# Mutating a minibinder against a Nocardioides DUF3515 protein

The target was a DUF3515 domain-containing protein from Nocardioides.

Target sequence: MLVAACGGPVEIARPPSRDRAACEALADRLPERLADLDPVPFTPEDADGGAWGDPPITLTCGVGVPRGFGPASSCIAANGVDWFAPDDETQDNDSDITLTTVTLTPRVRLHVPATYRGGTLAAALVDLAGPLTETLTAGTRCL

Starting binder sequence: NNINPAKSTPEELIAEKEKEAERARSLEGKARDEALVDLQIFYKRAYPHLDPENQAKLRAIFKAVERRFLQ

This is the structural model for those sequences.
């Protein structure tokens, strides 16, 4: 059954009020295509996020601290940006993976469908590093 | 545990990644950056499931490529 094909537009949460200015700046810098995937529409249109591909990779700006992140957590580094993802997702190449820029303010979440595990995931993280570092505030790096 | 559905032993997977790490050193620009991220993700996926001898081999491969990505 093609449930995703019948669903409405991708939904992306708006950033909280305190993050709106930074998230707007980020949204203005996001690439039209991510990892060679075409953009897809999302709602609300002013969410200051992004969606690419089918199924979509989605980016949400202004998110909370991810579950499981703590002082001993390790991250994936892509051109100066540290991404946290749960170990069980990182270790399972057949699962979706949700990554969060835990050392940037505001934090950004990237949700990546399982079909993109491998090179597309790596390309997406590399493509985002410039926009993220140019618009968001860096804190202490992950270990 | 075999992360790749192909029939690969841990030693075969490490040998394959050694070749990929060597290729990454010869790449430049975005392609190199992508390869390094991909190798880092592989390391995080595979390392906890390897025996100590293979863990040491994998650590050495990634130390030669990018120390910043390995702690």
């Amino acid at each position: 059954m093609l449930v995703a094909a019948c669903g409405g537009p991708v939904e992306i949460a708006r950033p909280p009020s305190r993050d709106r200015a930074a998230c707007e700046a980020l949204a203005d810098r996001l690439p039209e295509r991510l990892a060679d995937l075409d953009p897809v529409p999302f709602t609300p249109e002013d969410a200051d996020g992004g969606a690419w591909g089918d199924p979509p990779i989605t980016l949400t700006c202004g998110v909370g601290v991810p579950r499981g992140f703590g002082p001993a957590s390790s991250c994936i580094a892509a051109n100066g940006v540290d991404w946290f993802a749960p170990d069980d997702e990182t270790q399972d190449n057949d699962s979706d993976i949700t990554l969060t820029t835990v050392t940037l303010t505001p934090r950004v979440r990237l949700h990546v469908p399982a079909t993109y595990r491998g090179g597309t995931l790596a390309a997406a993280l590399v493509d985002l590093a410039g926009p993220l570092t140019e618009t968001l505030t860096a804190g202490t790096r992950c270990l | 545990n075999n992360i790749n559905p192909a029939k690969s032993t841990p030693e075969e997977l490490i040998a394959e990644k050694e070749k990929e790490a060597e290729r990454a050193r010869s790449l430049e620009g975005k392609a190199r950056d992508e390869a390094l991220v991909d190798l880092q993700i592989f390391y995080k996926r595979a390392y906890p499931h390897l025996d100590p001898e293979n863990q040491a081999k994998l650590r050495a491969i990634f130390k030669a490529v990018e120390r910043r990505f390995l702690q």

All structures and mutational effects described here were computed, and none has been verified by experiment.

## Round 1: Q40→W

Q40→W, in the binder's second helix, gave a large predicted loss of binding relative to the starting design. The glutamine had rested against target I76 and A77 and formed a hydrogen bond to the backbone of A77, in a strand. Tryptophan is much bulkier and cannot reproduce an amide's bonding geometry. The mutant could not be placed reliably on the target, so either cause remained an inference.

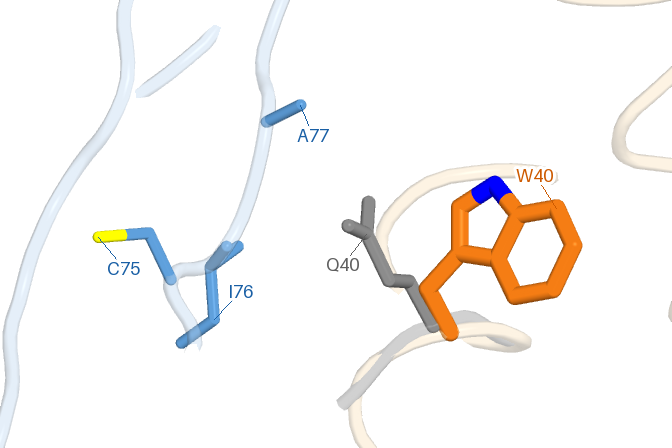
Q40→W overlaid on the earlier design's pose, with the old side chain in gray, the new one in orange and target C75, I76 and A77 in blue. Dashes in these pictures mark polar contacts in a single prediction; only those that persist from model to model count as bonds in the text.

## Round 2: Q40→F

Phenylalanine at the same position, Q40→F, was predicted to weaken binding greatly. Again no dependable complex emerged. A phenyl ring might seem a good partner for target I76 and A77, but it has no polar group to offer the strand's backbone. Hydrophobic surface was apparently no substitute for the glutamine's hydrogen bond and slim shape.

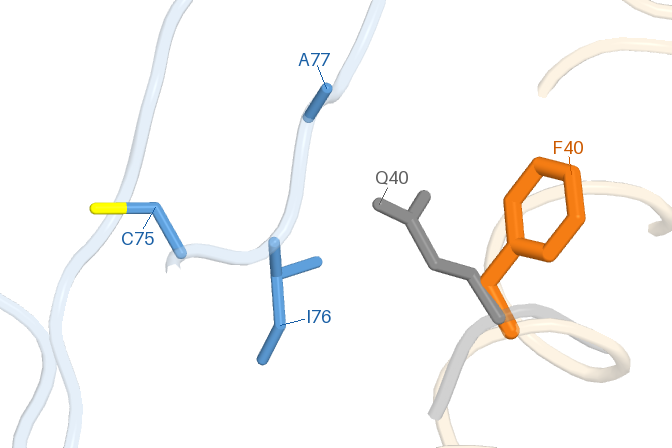
Q40→F superimposed on the earlier pose, beside target C75, I76 and A77.

## Round 3: V37→I

With V37→I, a turn earlier on the second helix, predicted binding was reduced. The valine sat between A78 on the target's strand and A122 on its helix. Isoleucine kept those partners and also reached target L125, while binder E34 no longer lay near the like charge of target D127. These changes looked favorable and did not explain the loss, though the site may have been too snug for an extra carbon.

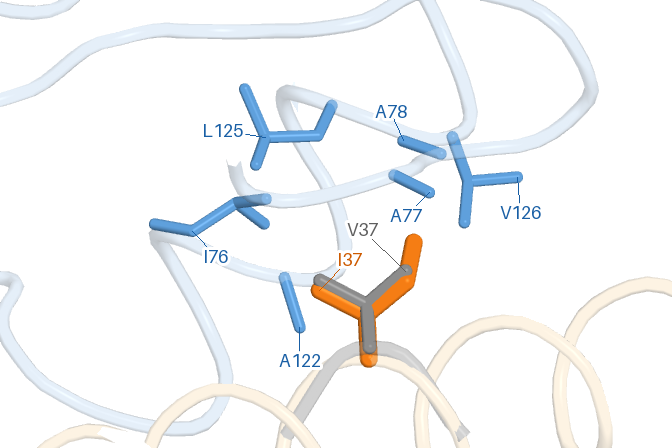
V37→I among target I76, A77, A78, A122, L125 and V126.

## Round 4: Q40→I

A large predicted loss followed the binder mutation Q40→I. No trustworthy bound arrangement was found. Isoleucine is far smaller than the aromatic rings, so bulk alone was an unlikely explanation at this position. What all the replacements lacked was the glutamine's amide, which pointed to its hydrogen bond with the backbone of target A77 as an anchor.

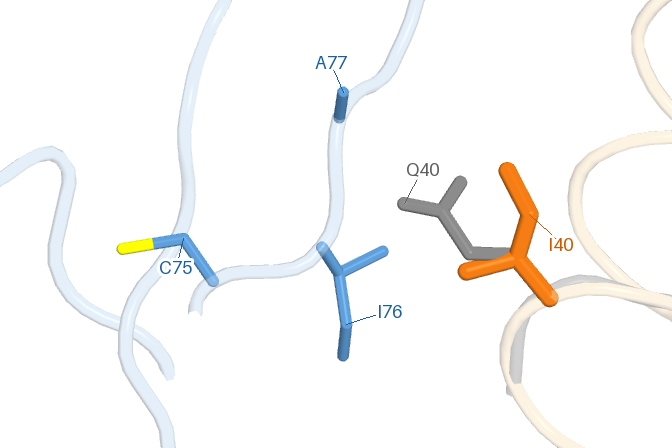
Q40→I laid over the earlier pose, with target C75, I76 and A77.

## Round 5: D33→T

D33→T, early in the binder's second helix, was predicted to weaken binding. The aspartate had touched target N79 and V126, hydrogen bonding to N79. Threonine preserved all of this and added target A78, while binder E34 met target A122 and was no longer close to target D127. The contacts did not account for the result. Possibly the charge mattered, or the β-branched threonine suited this spot less well.

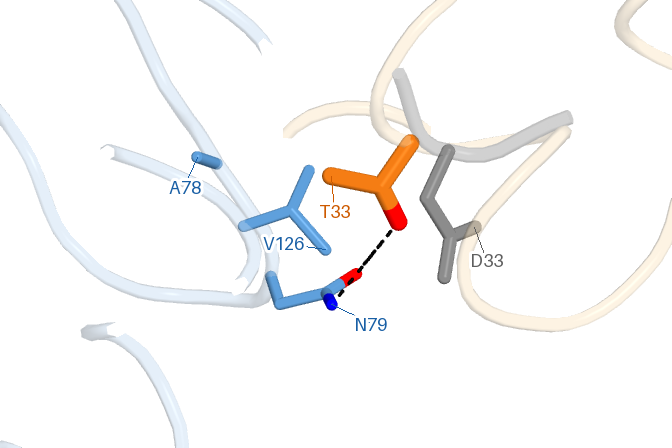
D33→T next to target A78, N79 and V126.

## Round 6: K44→F

Further along the same helix, K44→F brought a predicted loss. The lysine had stretched across target C75, I76 and T90, donating hydrogen bonds to target S74 and the backbone of C75. Phenylalanine covered the same patch, and binder I41 picked up target A122, but the hydrogen bonds were gone. Covering the surface seemed insufficient to make up for the missing ammonium group.

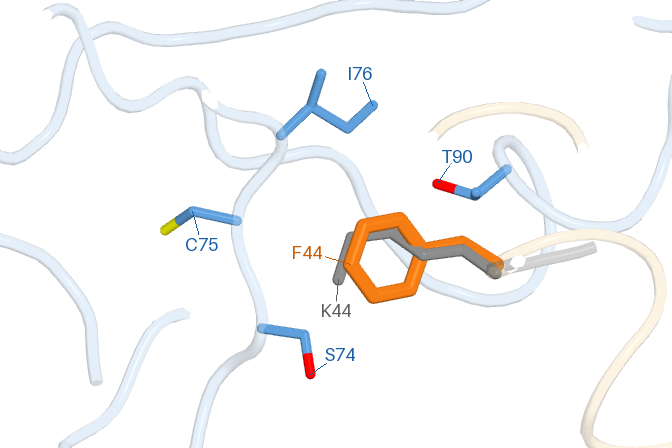
K44→F against target S74, C75, I76 and T90.

## Round 7: K44→Q

Predicted binding was sharply reduced by K44→Q. This binder had no reliable placement, so its contacts could not be read. Glutamine is shorter than lysine and neutral, and offers less nonpolar surface than lysine or phenylalanine. It may have lost both the reach to target S74 and C75 and the contact with target I76 and T90, which would fit a larger loss than with phenylalanine.

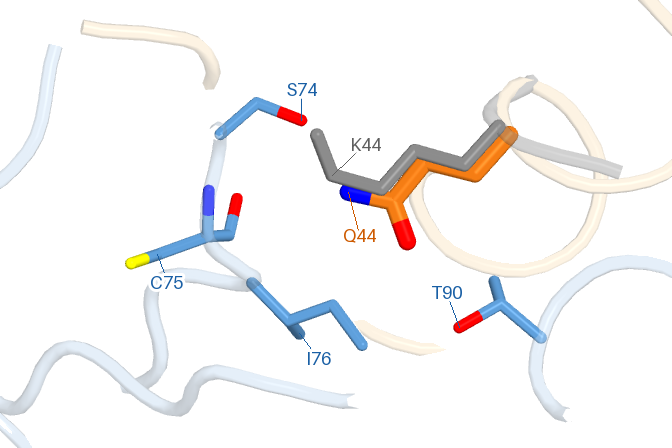
K44→Q overlaid on the earlier pose, near target S74, C75, I76 and T90.

## Round 8: V37→A

The binder mutation V37→A produced a large predicted loss. The modelled complex became uncertain, plausibly because alanine lacks the branches that had filled the space between target A78 and A122. Taken with isoleucine, this suggested a site sized for valine, where too little side chain cost more than too much. The starting sequence remained the best design so far.

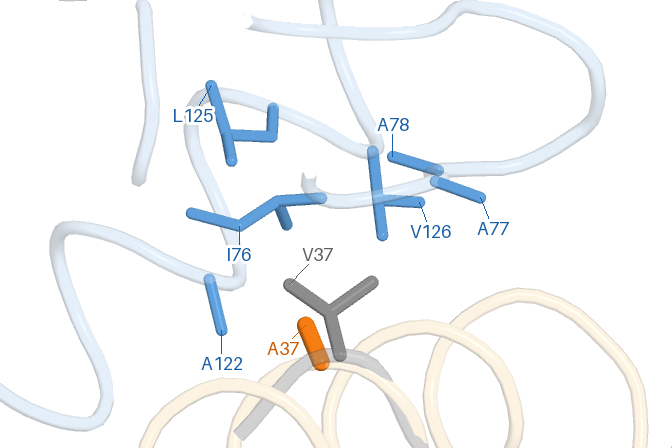
V37→A superimposed on the earlier pose, among target I76, A77, A78, A122, L125 and V126.

## Round 9: H49→Q

H49→Q, at the far end of the binder's second helix, improved predicted binding. The histidine had formed a hydrogen bond with target Q91, whereas the glutamine only grazed it, so that bond appeared dispensable. Meanwhile binder V37 came into contact with target L125. The helix may have seated better, although reaching L125 had not been enough in round 3. This mutant became the best design so far.

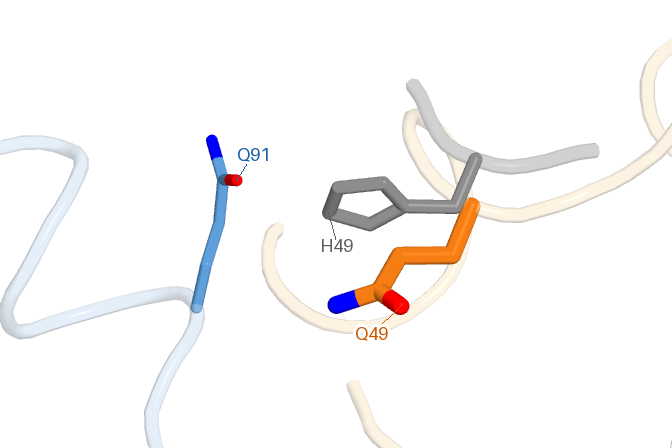
H49→Q beside target Q91.

## Round 10: Q49→Y

Changing that position again, Q49→Y, reduced predicted binding relative to the best design so far. Tyrosine, like glutamine, made only glancing contact with target Q91. Elsewhere, binder V37 lost target L125 and binder P48 lost target Q91. A ring here, whether histidine or tyrosine, may have seated the helix less well than a flexible amide did. Q49 was kept.

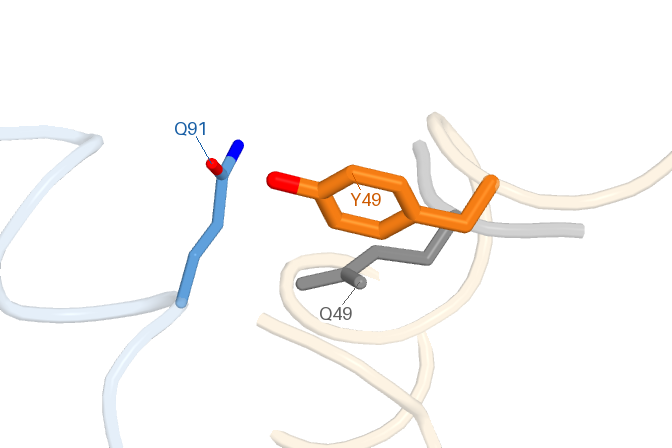
Q49→Y beside target Q91.

## Round 11: K17→Q

K17→Q, in the binder's first helix, gave a predicted gain. Neither residue made lasting contact with the target. At the interface, binder K30 and E34 gained contact with target V126 and A122 respectively, and E34 was no longer near target D127. However, binder V37 lost target L125, and binder K44 lost its bond to the backbone of target C75. These mixed shifts gave no clear explanation, and the effect was presumably indirect, through charge or the binder's own fold. Q17 was carried forward with Q49.

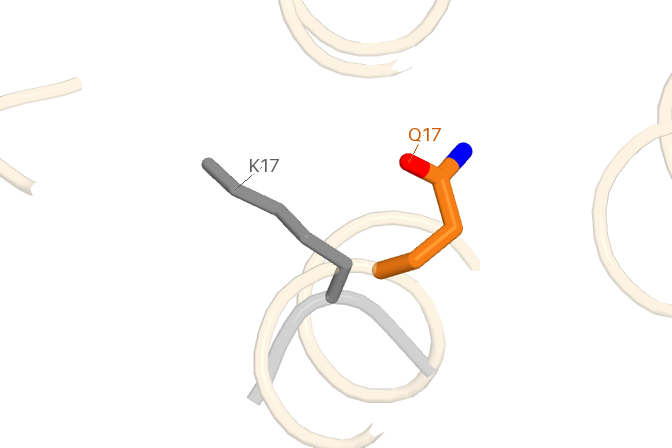
K17→Q with the old binder laid onto the new pose and no target residue near enough to draw.

## Round 12: Y47→F

Y47→F, in the binder's second helix, was predicted to strengthen binding. Neither ring engaged the target consistently, and no change in contacts accounted for the gain. Removing the hydroxyl may have let the ring sit more comfortably within the binder, steadying the interface helix. The best design so far now carried K17→Q/Y47→F/H49→Q.

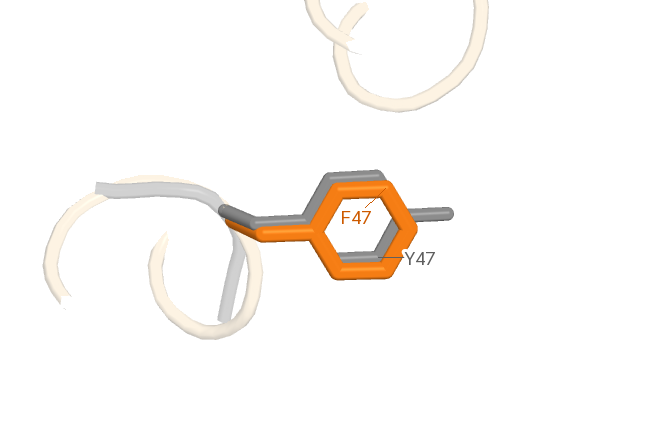
Y47→F, with no target residue close enough to be shown.

## Round 13: D38→Y

In the middle of the binder's second helix, D38→Y led to a predicted loss. The aspartate had only brushed target G118 and A122, while tyrosine lay against G118. Binder V37 regained target L125, and binder K44 its bond to the backbone of target C75. Binder E34, however, left target A122 and returned to the vicinity of target D127. That repulsion may have contributed, as may the difficulty of fitting a large ring there. D38 was kept.

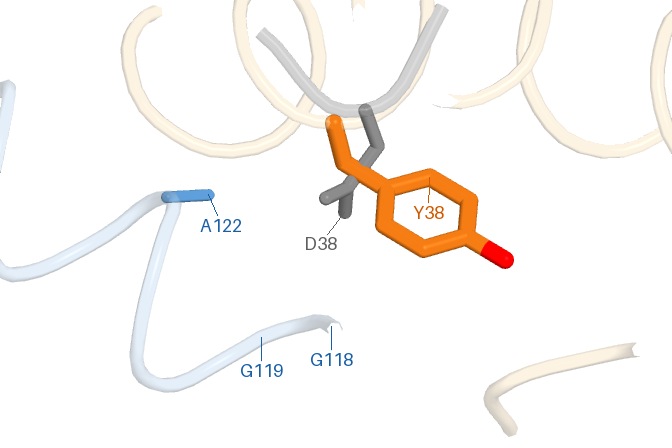
D38→Y near target G118, G119 and A122.

## Round 14: D33→H

With D33→H in the binder, predicted binding was greatly reduced. In the best design so far, the aspartate nestled against target N79 and V126, by now without its hydrogen bond. The histidine mutant yielded no convincing complex. Both threonine and histidine removed the negative charge, and the larger ring may also have crowded the site, which would explain its heavier cost.

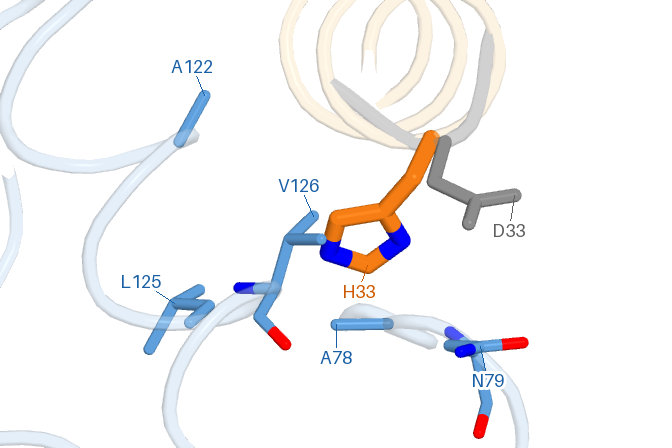
D33→H laid over the earlier pose, with target A78, N79, A122, L125 and V126.

## Round 15: R45→Q

R45→Q, late in the binder's second helix, left predicted binding essentially unchanged. The arginine lay along target Q91 and N93. Glutamine kept the Q91 contact and formed hydrogen bonds to target N93 and the backbone of target T90. Such bonds compete with water, which may be why they brought no net gain. The positive charge seemed unnecessary, but the mutation was not carried forward.

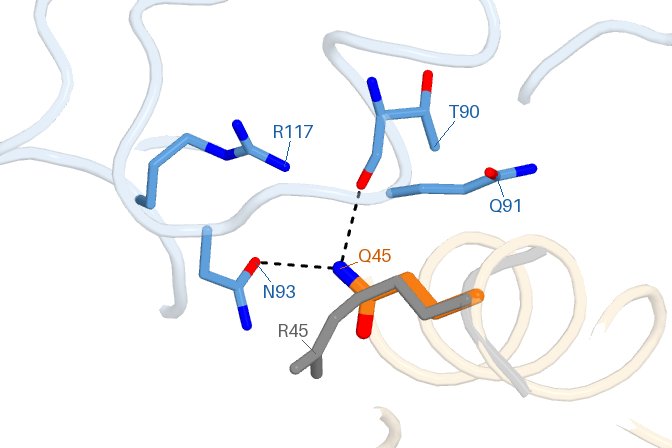
R45→Q with target T90, Q91, N93 and R117.

## Round 16: R45→M

Methionine at the same binder position, R45→M, was predicted to weaken binding. It touched target Q91 and N93 just as arginine had, so the partners alone did not explain the loss. Since glutamine had been tolerated, these target amides probably preferred a polar neighbor to a largely nonpolar one. R45 stayed.

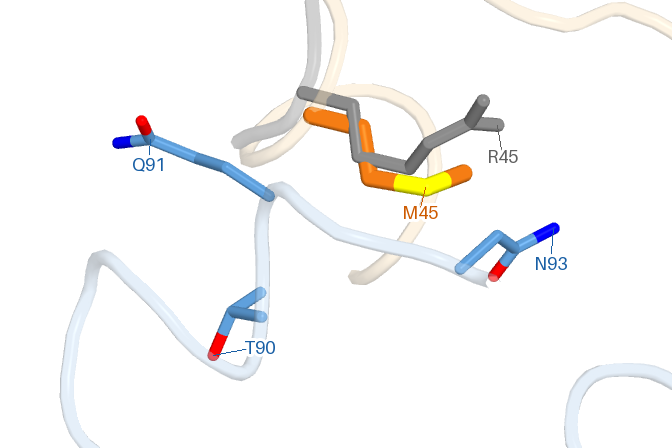
R45→M with target T90, Q91 and N93.

## The final design: K17→Q/Y47→F/H49→Q

The best design overall came from round 12. It showed a large predicted gain over the start, with a confidently modelled interface.

Final binder sequence: NNINPAKSTPEELIAEQEKEAERARSLEGKARDEALVDLQIFYKRAFPQLDPENQAKLRAIFKAVERRFLQ

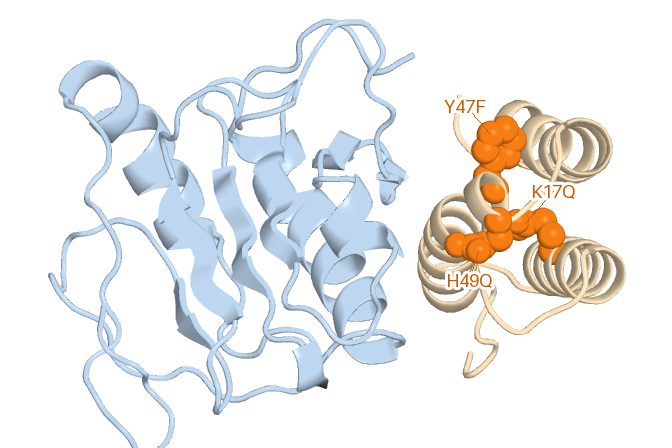
The final complex, with the target in pale blue, the binder in pale orange and the K17→Q/Y47→F/H49→Q side chains as orange spheres.

## What this target wants from a binder

The predictions favored a helix laid along the target's I76–A78 strand and the neighboring helix bearing L121–D127. At its center, they favored glutamine at binder position 40, bonded to the backbone of target A77, and valine at 37, between target A78 and A122. On either side, they preferred a short aspartate at 33, against target N79 and V126, and lysine at 44, crossing target I76 to bond with S74. Position 45 did best with a polar side chain, either arginine or glutamine, facing target Q91 and N93.

Other modelled contacts went untested by mutation. Binder I41 met target I76 and L121, binder E34 lay along the target helix, binder K30 formed a salt bridge with target D127, and the backbone of binder L70 bonded to target R141.

The predictions disfavored hydrophobic replacements at binder positions 40, 44 and 45, glutamine at 44, a larger or smaller residue at 37, threonine or histidine at 33, and tyrosine at 38 or 49. Extra contacts alone were a poor guide. What they favored was an intact central interface combined with Q17, F47 and Q49, binder residues that touched the target lightly or had no steady contact with it.